Researcher: The target is ribose-5-phosphate isomerase A from Vagococcus.

Target sequence: MKLIDVTNSYIDLVQRQLDNTDTRFMKVYTLGKSTVLYSEAPTHCEIVIKNDYRKVKRNEIDLVIERLLPKDATAEQYSMIEMPHLVTISMPKAPH

Starting minibinder: ELEFLIGFRKVLKKAVELYDSGELVKKDGLSEERKEQLKKDIFFFRRLIEYYEERIKKEEEKQ

Backbone model:
């Protein structure tokens, strides 16, 4: 099962139209039959996993955490809202 | 957290707006495969907008 980046160039157009938004970066992936949205801002990043047809699986959650969050991220650093068809993972970004 | 949620909703709403106006399809001269992926993305975003509106409302009630 692989996370495939399917982001279209329309994201650049959206961001240009939004001038000065705190959202700097967005990617869309497929993960099997699930869709994954990654959103990053200066203060937070967020992953949304959606599957309209079945529950989001634990191994899908584990994979997106491994691939999309920083490698040193720990479970104490992010929060999760789990609904059957939609899982949201939010992490505050480390200060620099 | 509230500022992040509001910003993310703005991104989603702008994407839907640009799709509805036809600007997203026209901008890139998309292949049929990419047009289909765009339709899926926008359908996903419409549902997320509702979800984020609820999260924003709940966060505002905490303040």
């Amino acid at each position: 099962m692989k996370l495939i980046d399917v982001t279209n160039s329309y994201i650049d157009l959206v961001q240009r139209q939004l001038d000065n938004t705190d959202t700097r970066f967005m990617k869309v992936y497929t993960l099997g039959k699930s869709t994954v949205l990654y959103s990053e801002a200066p203060t937070h990043c967020e992953i949304v996993i959606k599957n309209d047809y079945r529950k989001v699986k634990r191994n899908e959650i584990d994979l997106v955490i491994e691939r999309l969050l920083p490698k040193d991220a720990t479970a104490e650093q992010y929060s999760m809202i789990e609904m059957p068809h939609l899982v949201t993972i939010s992490m505050p970004k480390a200060p620099h | 957290e509230l500022e992040f949620l509001i910003g993310f909703r703005k991104v989603l709403k702008k994407a839907v707006e640009l799709y509805d106006s036809g600007e997203l399809v026209k901008k890139d001269g998309l292949s049929e495969e990419r047009k289909e992926q765009l339709k899926k993305d926008i359908f996903f975003f419409r549902r997320l907008i509702e979800y984020y509106e609820e999260r924003i409302k709940k966060e505002e009630e905490k303040q």

Modeller: All structures and binding outcomes here are computed predictions, not measurements.

Researcher: Binder F45, in helix 3, rests against target Y10, M26 and L37. Would the F45I mutant be a stronger or a weaker candidate?

Modeller: Far weaker, by prediction, so F45 stays. The mutant cannot be placed reliably on the target. Isoleucine is hydrophobic too, but probably cannot cover this patch as the broad ring does.

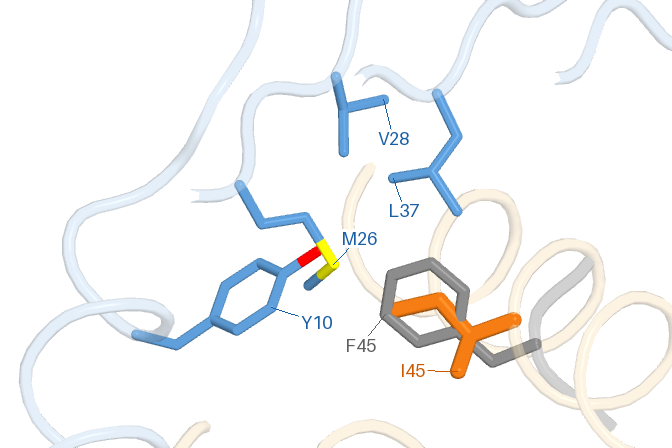
F45I laid onto the earlier pose near target Y10, M26 and L37, with the old side chain gray, the new one orange and target residues blue. Dashes in these pictures mark polar contacts in a single prediction; the text follows the consensus of the predictions, so the two can differ.

Researcher: Take F45V at that same patch, plus Y52H, where the tyrosine touches and hydrogen-bonds to target E46. Where does this mutant land relative to the start?

Modeller: Far below it in the predictions, with no dependable binding arrangement. Losing the F45 ring is again a plausible cause, though histidine may contribute.

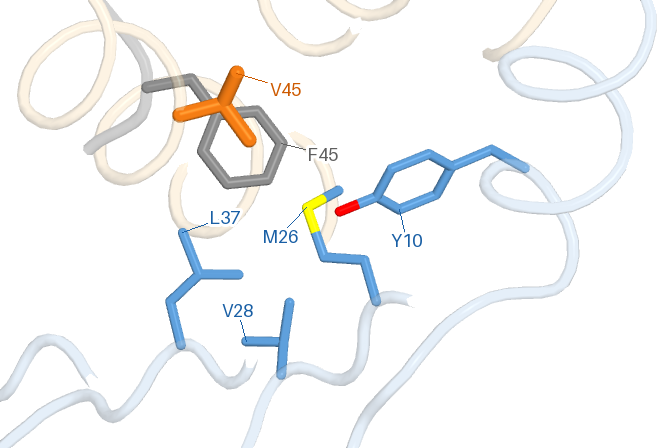
F45V laid onto the earlier pose, with target Y10, M26, V28 and L37.

Researcher: In helix 1, binder F8 lies against target M26, L37 and S39. In which direction does F8I push binding?

Modeller: Upward, as modelled, making this the best design so far. I8 keeps target M26 and S39. Binder F4, L12 and F44 gain target C45, M26 and V36 respectively, while binder F45 loses M26. A smaller side chain may let its neighbours settle closer.

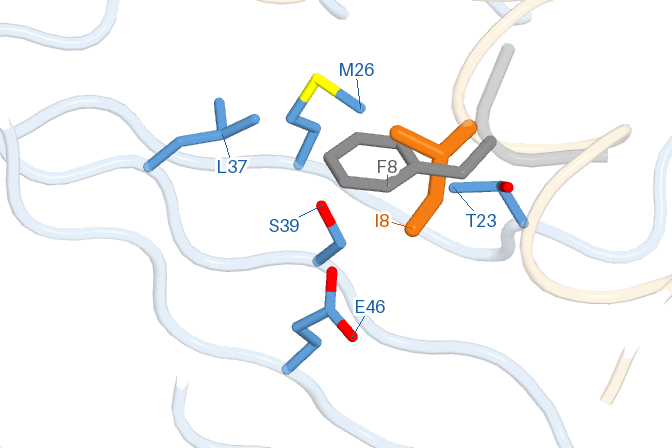
F8I beside target M26, L37 and S39.

Researcher: What happens if we go on to I8T, putting a polar group against target M26 and S39?

Modeller: Predicted binding is roughly unchanged, and I8 stays. Threonine hydrogen-bonds to target R24 and S39, which may make up for the lost hydrophobic contact.

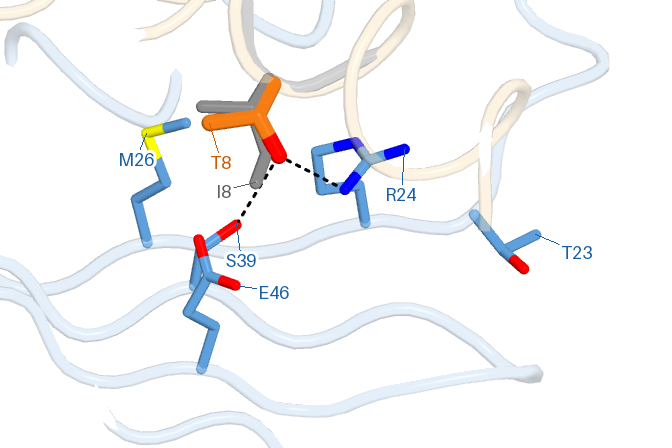
I8T beside target R24, M26 and S39.

Researcher: Binder G7 has no steady contact, while I8 meets target M26 and S39. Would G7N with I8Y make a stronger or a weaker candidate?

Modeller: A far weaker one, the prediction says, and no reliable complex emerges. Both swaps add bulk and may crowd helix 1 off the target, but their effects cannot be separated.

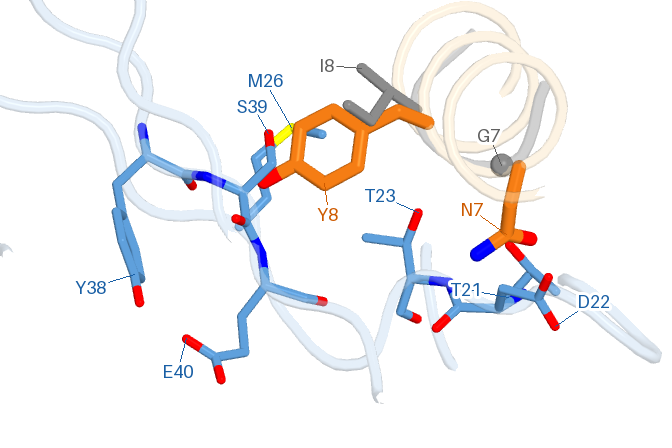
G7N and I8Y laid onto the earlier pose, near target T21, T23, M26 and S39.

Researcher: Binder F44, in helix 3, covers target T35, V36, L37 and K50. Where does F44L land against the best design so far?

Modeller: On par in the predictions, so F44 remains. Leucine keeps only target T35 and K50, while binder K10 gains a hydrogen bond to the backbone of target N20. A ring appears dispensable here.

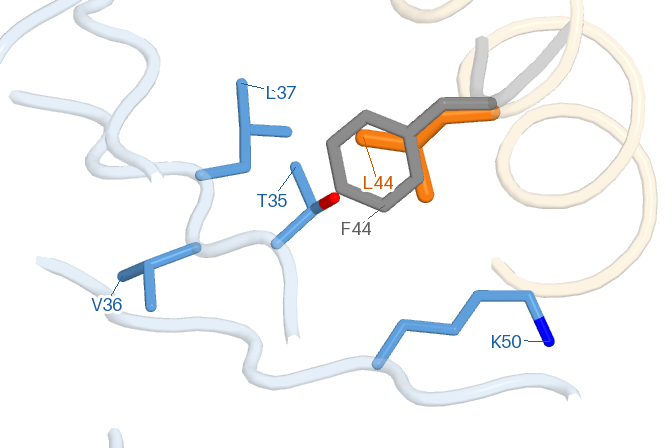
F44L with target T35, V36, L37 and K50.

Researcher: Further along, binder L48 touches target L37, and Y52 hydrogen-bonds to target E46. Which way do L48V and Y52N together push binding?

Modeller: Downward, as computed, so neither is kept. The new valine only grazes target L37 and V48, and the asparagine has no steady partner. Both may be too short, although either could account for the drop.

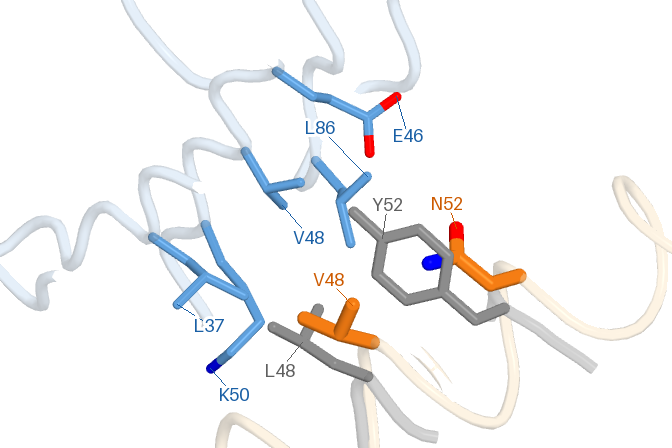
L48V and Y52N facing target L37, E46 and V48.

Researcher: Binder Q37, in helix 3, leans on target V6. What happens with Q37G?

Modeller: Little change is predicted, and Q37 stays. Glycine gives up the contact, which suggests that it contributes little.

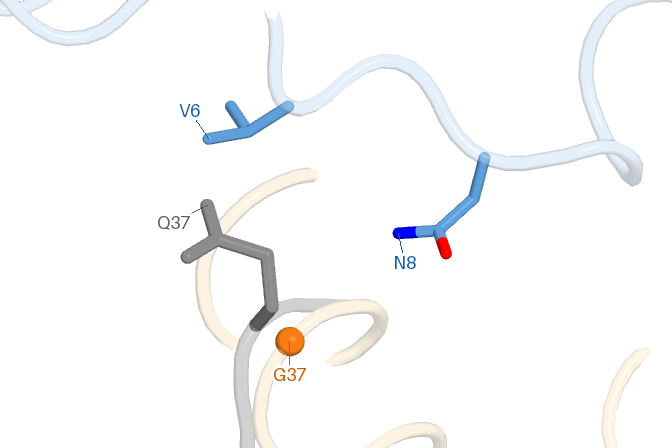
Q37G near target V6 and N8.

Researcher: Binder E3, in helix 1, sits near target D22, another negative charge. Would E3Y be stronger or weaker?

Modeller: Neither; it is modelled as equivalent and is not kept. Tyrosine brushes D22, and the binder's G7 backbone gains a hydrogen bond to target T21. Any repulsion it removes is probably mild.

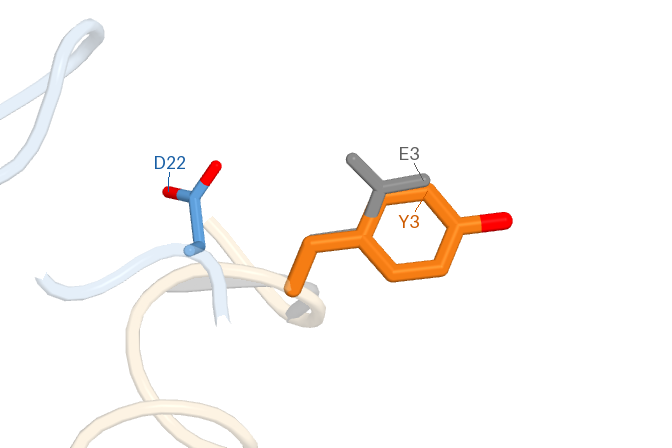
E3Y beside target D22.

Researcher: Binder V11, in helix 1, contacts target L18 and M26. R47, in helix 3, lies against the like-charged target K50 and forms a salt bridge with target D52. Where does V11K with R47D land?

Modeller: Level with the best design so far, by prediction, so the pair is set aside. K11 keeps valine's contacts and hydrogen-bonds to target Q15. D47 bridges to K50 but sits near D52, apparently trading one attraction and repulsion for another.

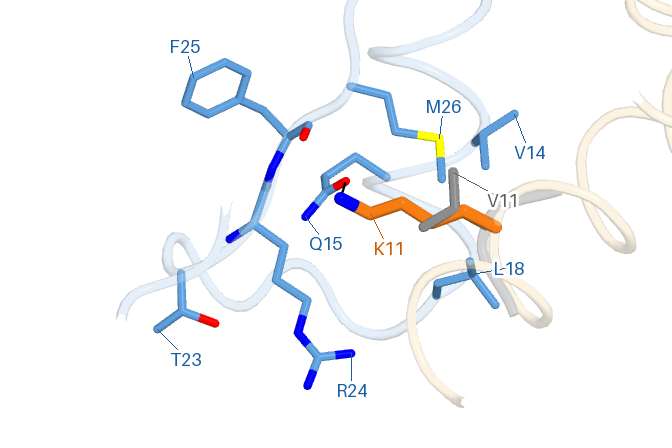
V11K among target Q15, L18 and M26.

Researcher: Binder R55, in helix 3, forms a salt bridge with target E46. In which direction does R55K push binding?

Modeller: Downward in the model, so R55 stays. Lysine still makes the bridge, so the contacts don't explain the loss. Arginine's broader charged group may engage the carboxylate better.

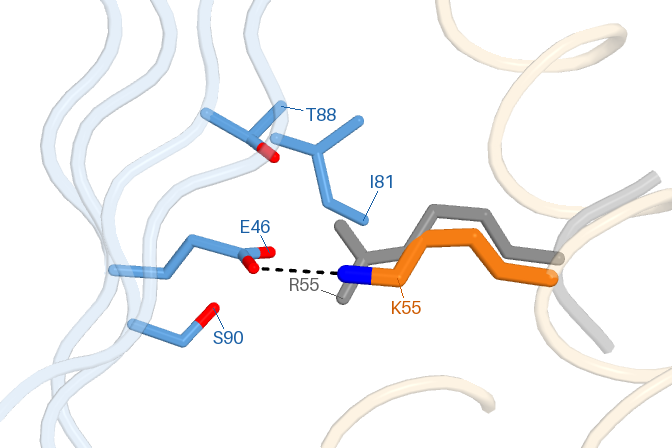
R55K with target E46, I81, T88 and S90.

Researcher: Binder D41, also in helix 3, touches and hydrogen-bonds to target Y10. What happens if we combine D41N with R47D, beside target K50 and D52?

Modeller: Predicted binding improves, and both swaps carry forward. N41 keeps the Y10 bond and adds one to the backbone of target V6, plausibly because its amide can donate hydrogen bonds, unlike a carboxylate. D47 again pairs with K50, and binder F44 gains target V28. Neither swap appears alone, so the credit belongs to the pair.

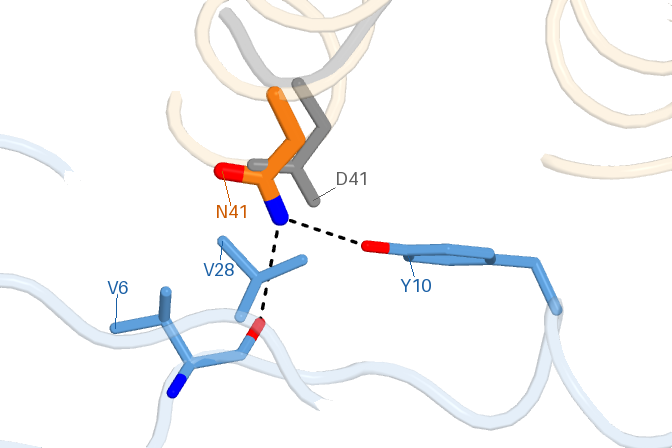
D41N with target V6, Y10 and V28.

Researcher: Binder E23, in helix 2, just grazes target L13 and Q17. Would E23V be a stronger or a weaker candidate?

Modeller: Neither, by prediction, and E23 stays. Valine makes no steady contact, but there seems to be little to lose here.

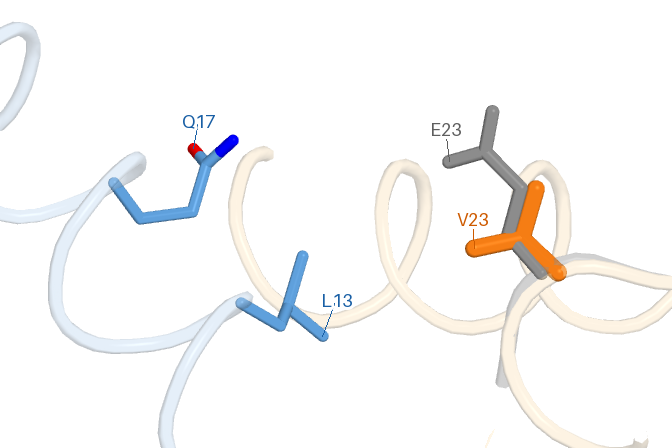
E23V near target L13 and Q17.

Researcher: Binder V11 still rests on target L18 and M26. Where does V11L land?

Modeller: On par, as computed, so V11 remains. Leucine keeps both contacts and also reaches target Q15 and R24. The site seems to have room for a longer side chain without rewarding it.

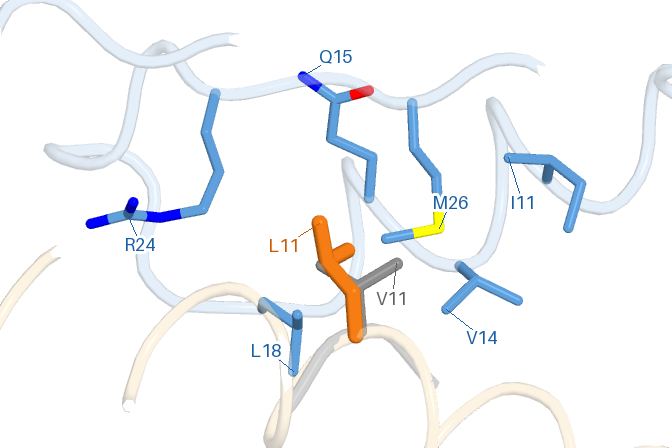
V11L among target Q15, L18, R24 and M26.

Researcher: Binder K27, in helix 2, touches target L13 near the positive target R16. Which way does K27Q push binding?

Modeller: Nowhere; the prediction stays put, and K27 is retained. Glutamine only skims target S9 and Y10. Relief from repulsion may offset the lost packing.

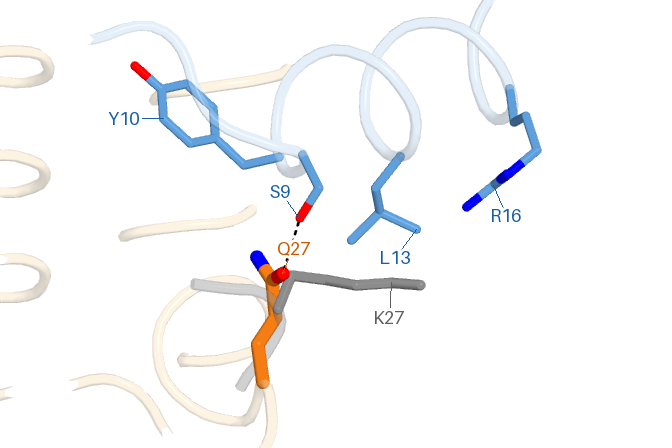
K27Q with target S9, Y10, L13 and R16.

Researcher: Binder L5, in helix 1, hardly reaches target E46, while L38, in helix 3, sits against target Y10. What happens with L5H and L38E?

Modeller: Expected binding is about the same, so neither is kept. H5 hydrogen-bonds to E46, and E38 to target N8 and S9, but binder N41 loses its bond to Y10. The new bonds may only repay that loss and the cost of taking polar groups out of water.

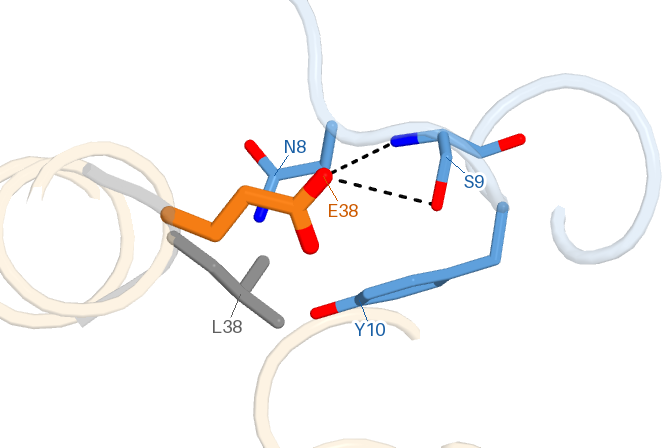
L38E beside target N8, S9 and Y10.

Researcher: Binder E3 now has no steady contact, and E23 brushes target L13 and Q17. Would E3Q with E23Y be stronger or weaker?

Modeller: It is predicted to be equivalent, so both glutamates stay. Q3 grazes target D22, Y23 settles against L13, and the binder's G7 backbone bonds to target T23. Both swapped positions seem peripheral.

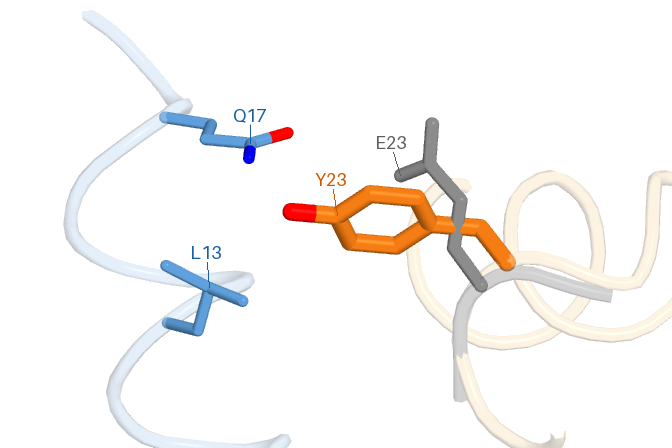
E23Y near target L13 and Q17.

Researcher: Binder E1, in the loop at the chain's start, lightly touches target H44. Where does E1S land relative to the best design so far?

Modeller: Above it in the predictions, so S1 is kept. Serine only brushes target T43 and H44, which hardly explains the gain. The effect may be indirect: hydrogen bonds appear between the binder's G7 backbone and target T23, and between binder K10 and the target's N20 backbone.

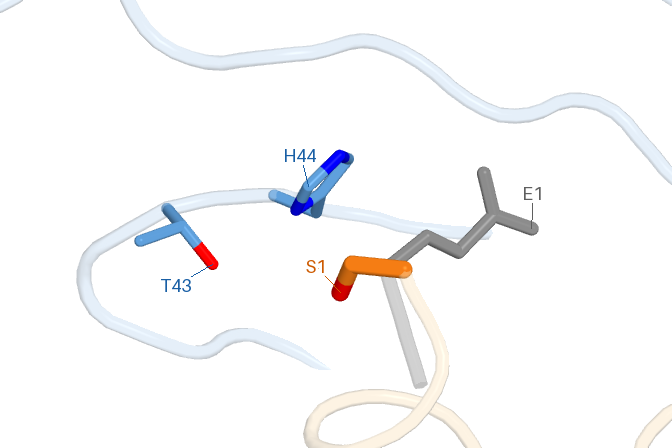
E1S beside target T43 and H44.

Researcher: Binder F43, in helix 3, has no steady partner on the target. What happens with F43K?

Modeller: Nothing much, as modelled, so F43 stays. Lysine forms a salt bridge with target D52, perhaps too exposed to water to add much.

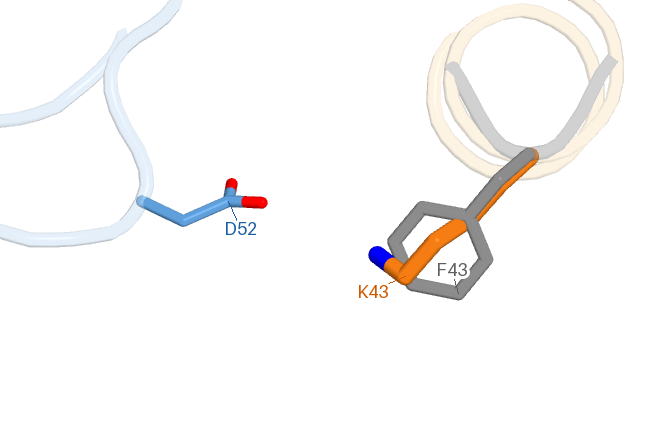
F43K near target D52.

Researcher: Which design comes out best overall?

Modeller: The one carrying E1S, F8I, D41N and R47D. It is predicted to bind far better than the start, with a confidently modelled interface.

Its sequence: SLEFLIGIRKVLKKAVELYDSGELVKKDGLSEERKEQLKKNIFFFRDLIEYYEERIKKEEEKQ

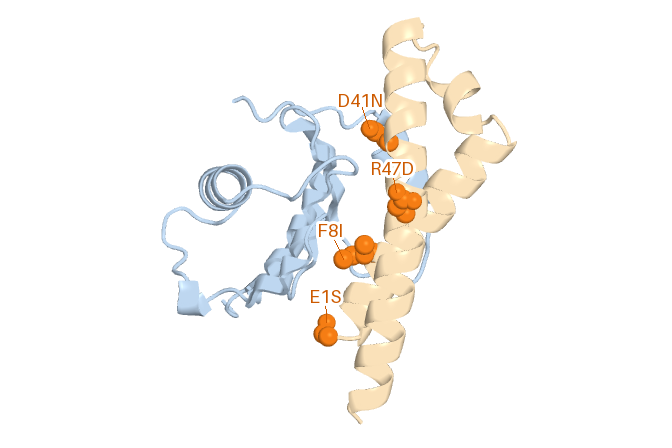
The final complex, with the target pale blue, the binder pale orange and side chains that differ from the start as orange spheres.

Researcher: What does this target want from a binder?

Modeller: The predictions favor hydrophobic cover from helices 1 and 3, supported by specific polar contacts. In helix 3, they favor phenylalanine at 45, which ends up against target Y10, I11 and V28, with phenylalanine or leucine at 44. Arginine suits 55 better than lysine opposite target E46. L48 and Y52 are favored together, reaching target L37 and E46, as are N41 and D47, engaging target V6, Y10 and K50.

In helix 1, they favor compact isoleucine or threonine at 8, facing target S39, and ahead of that helix, serine over glutamate at 1. Binder F4, against target A41 and H44, and Y51, bonded to target T88, also belong to the interface, though no swap tests them.

The predictions argue against small branched residues at 45, enlarging 7 and 8 together, or shortening 48 and 52 together. Extra contacts from binder positions 11, 23 and 43 bring no clear predicted gain.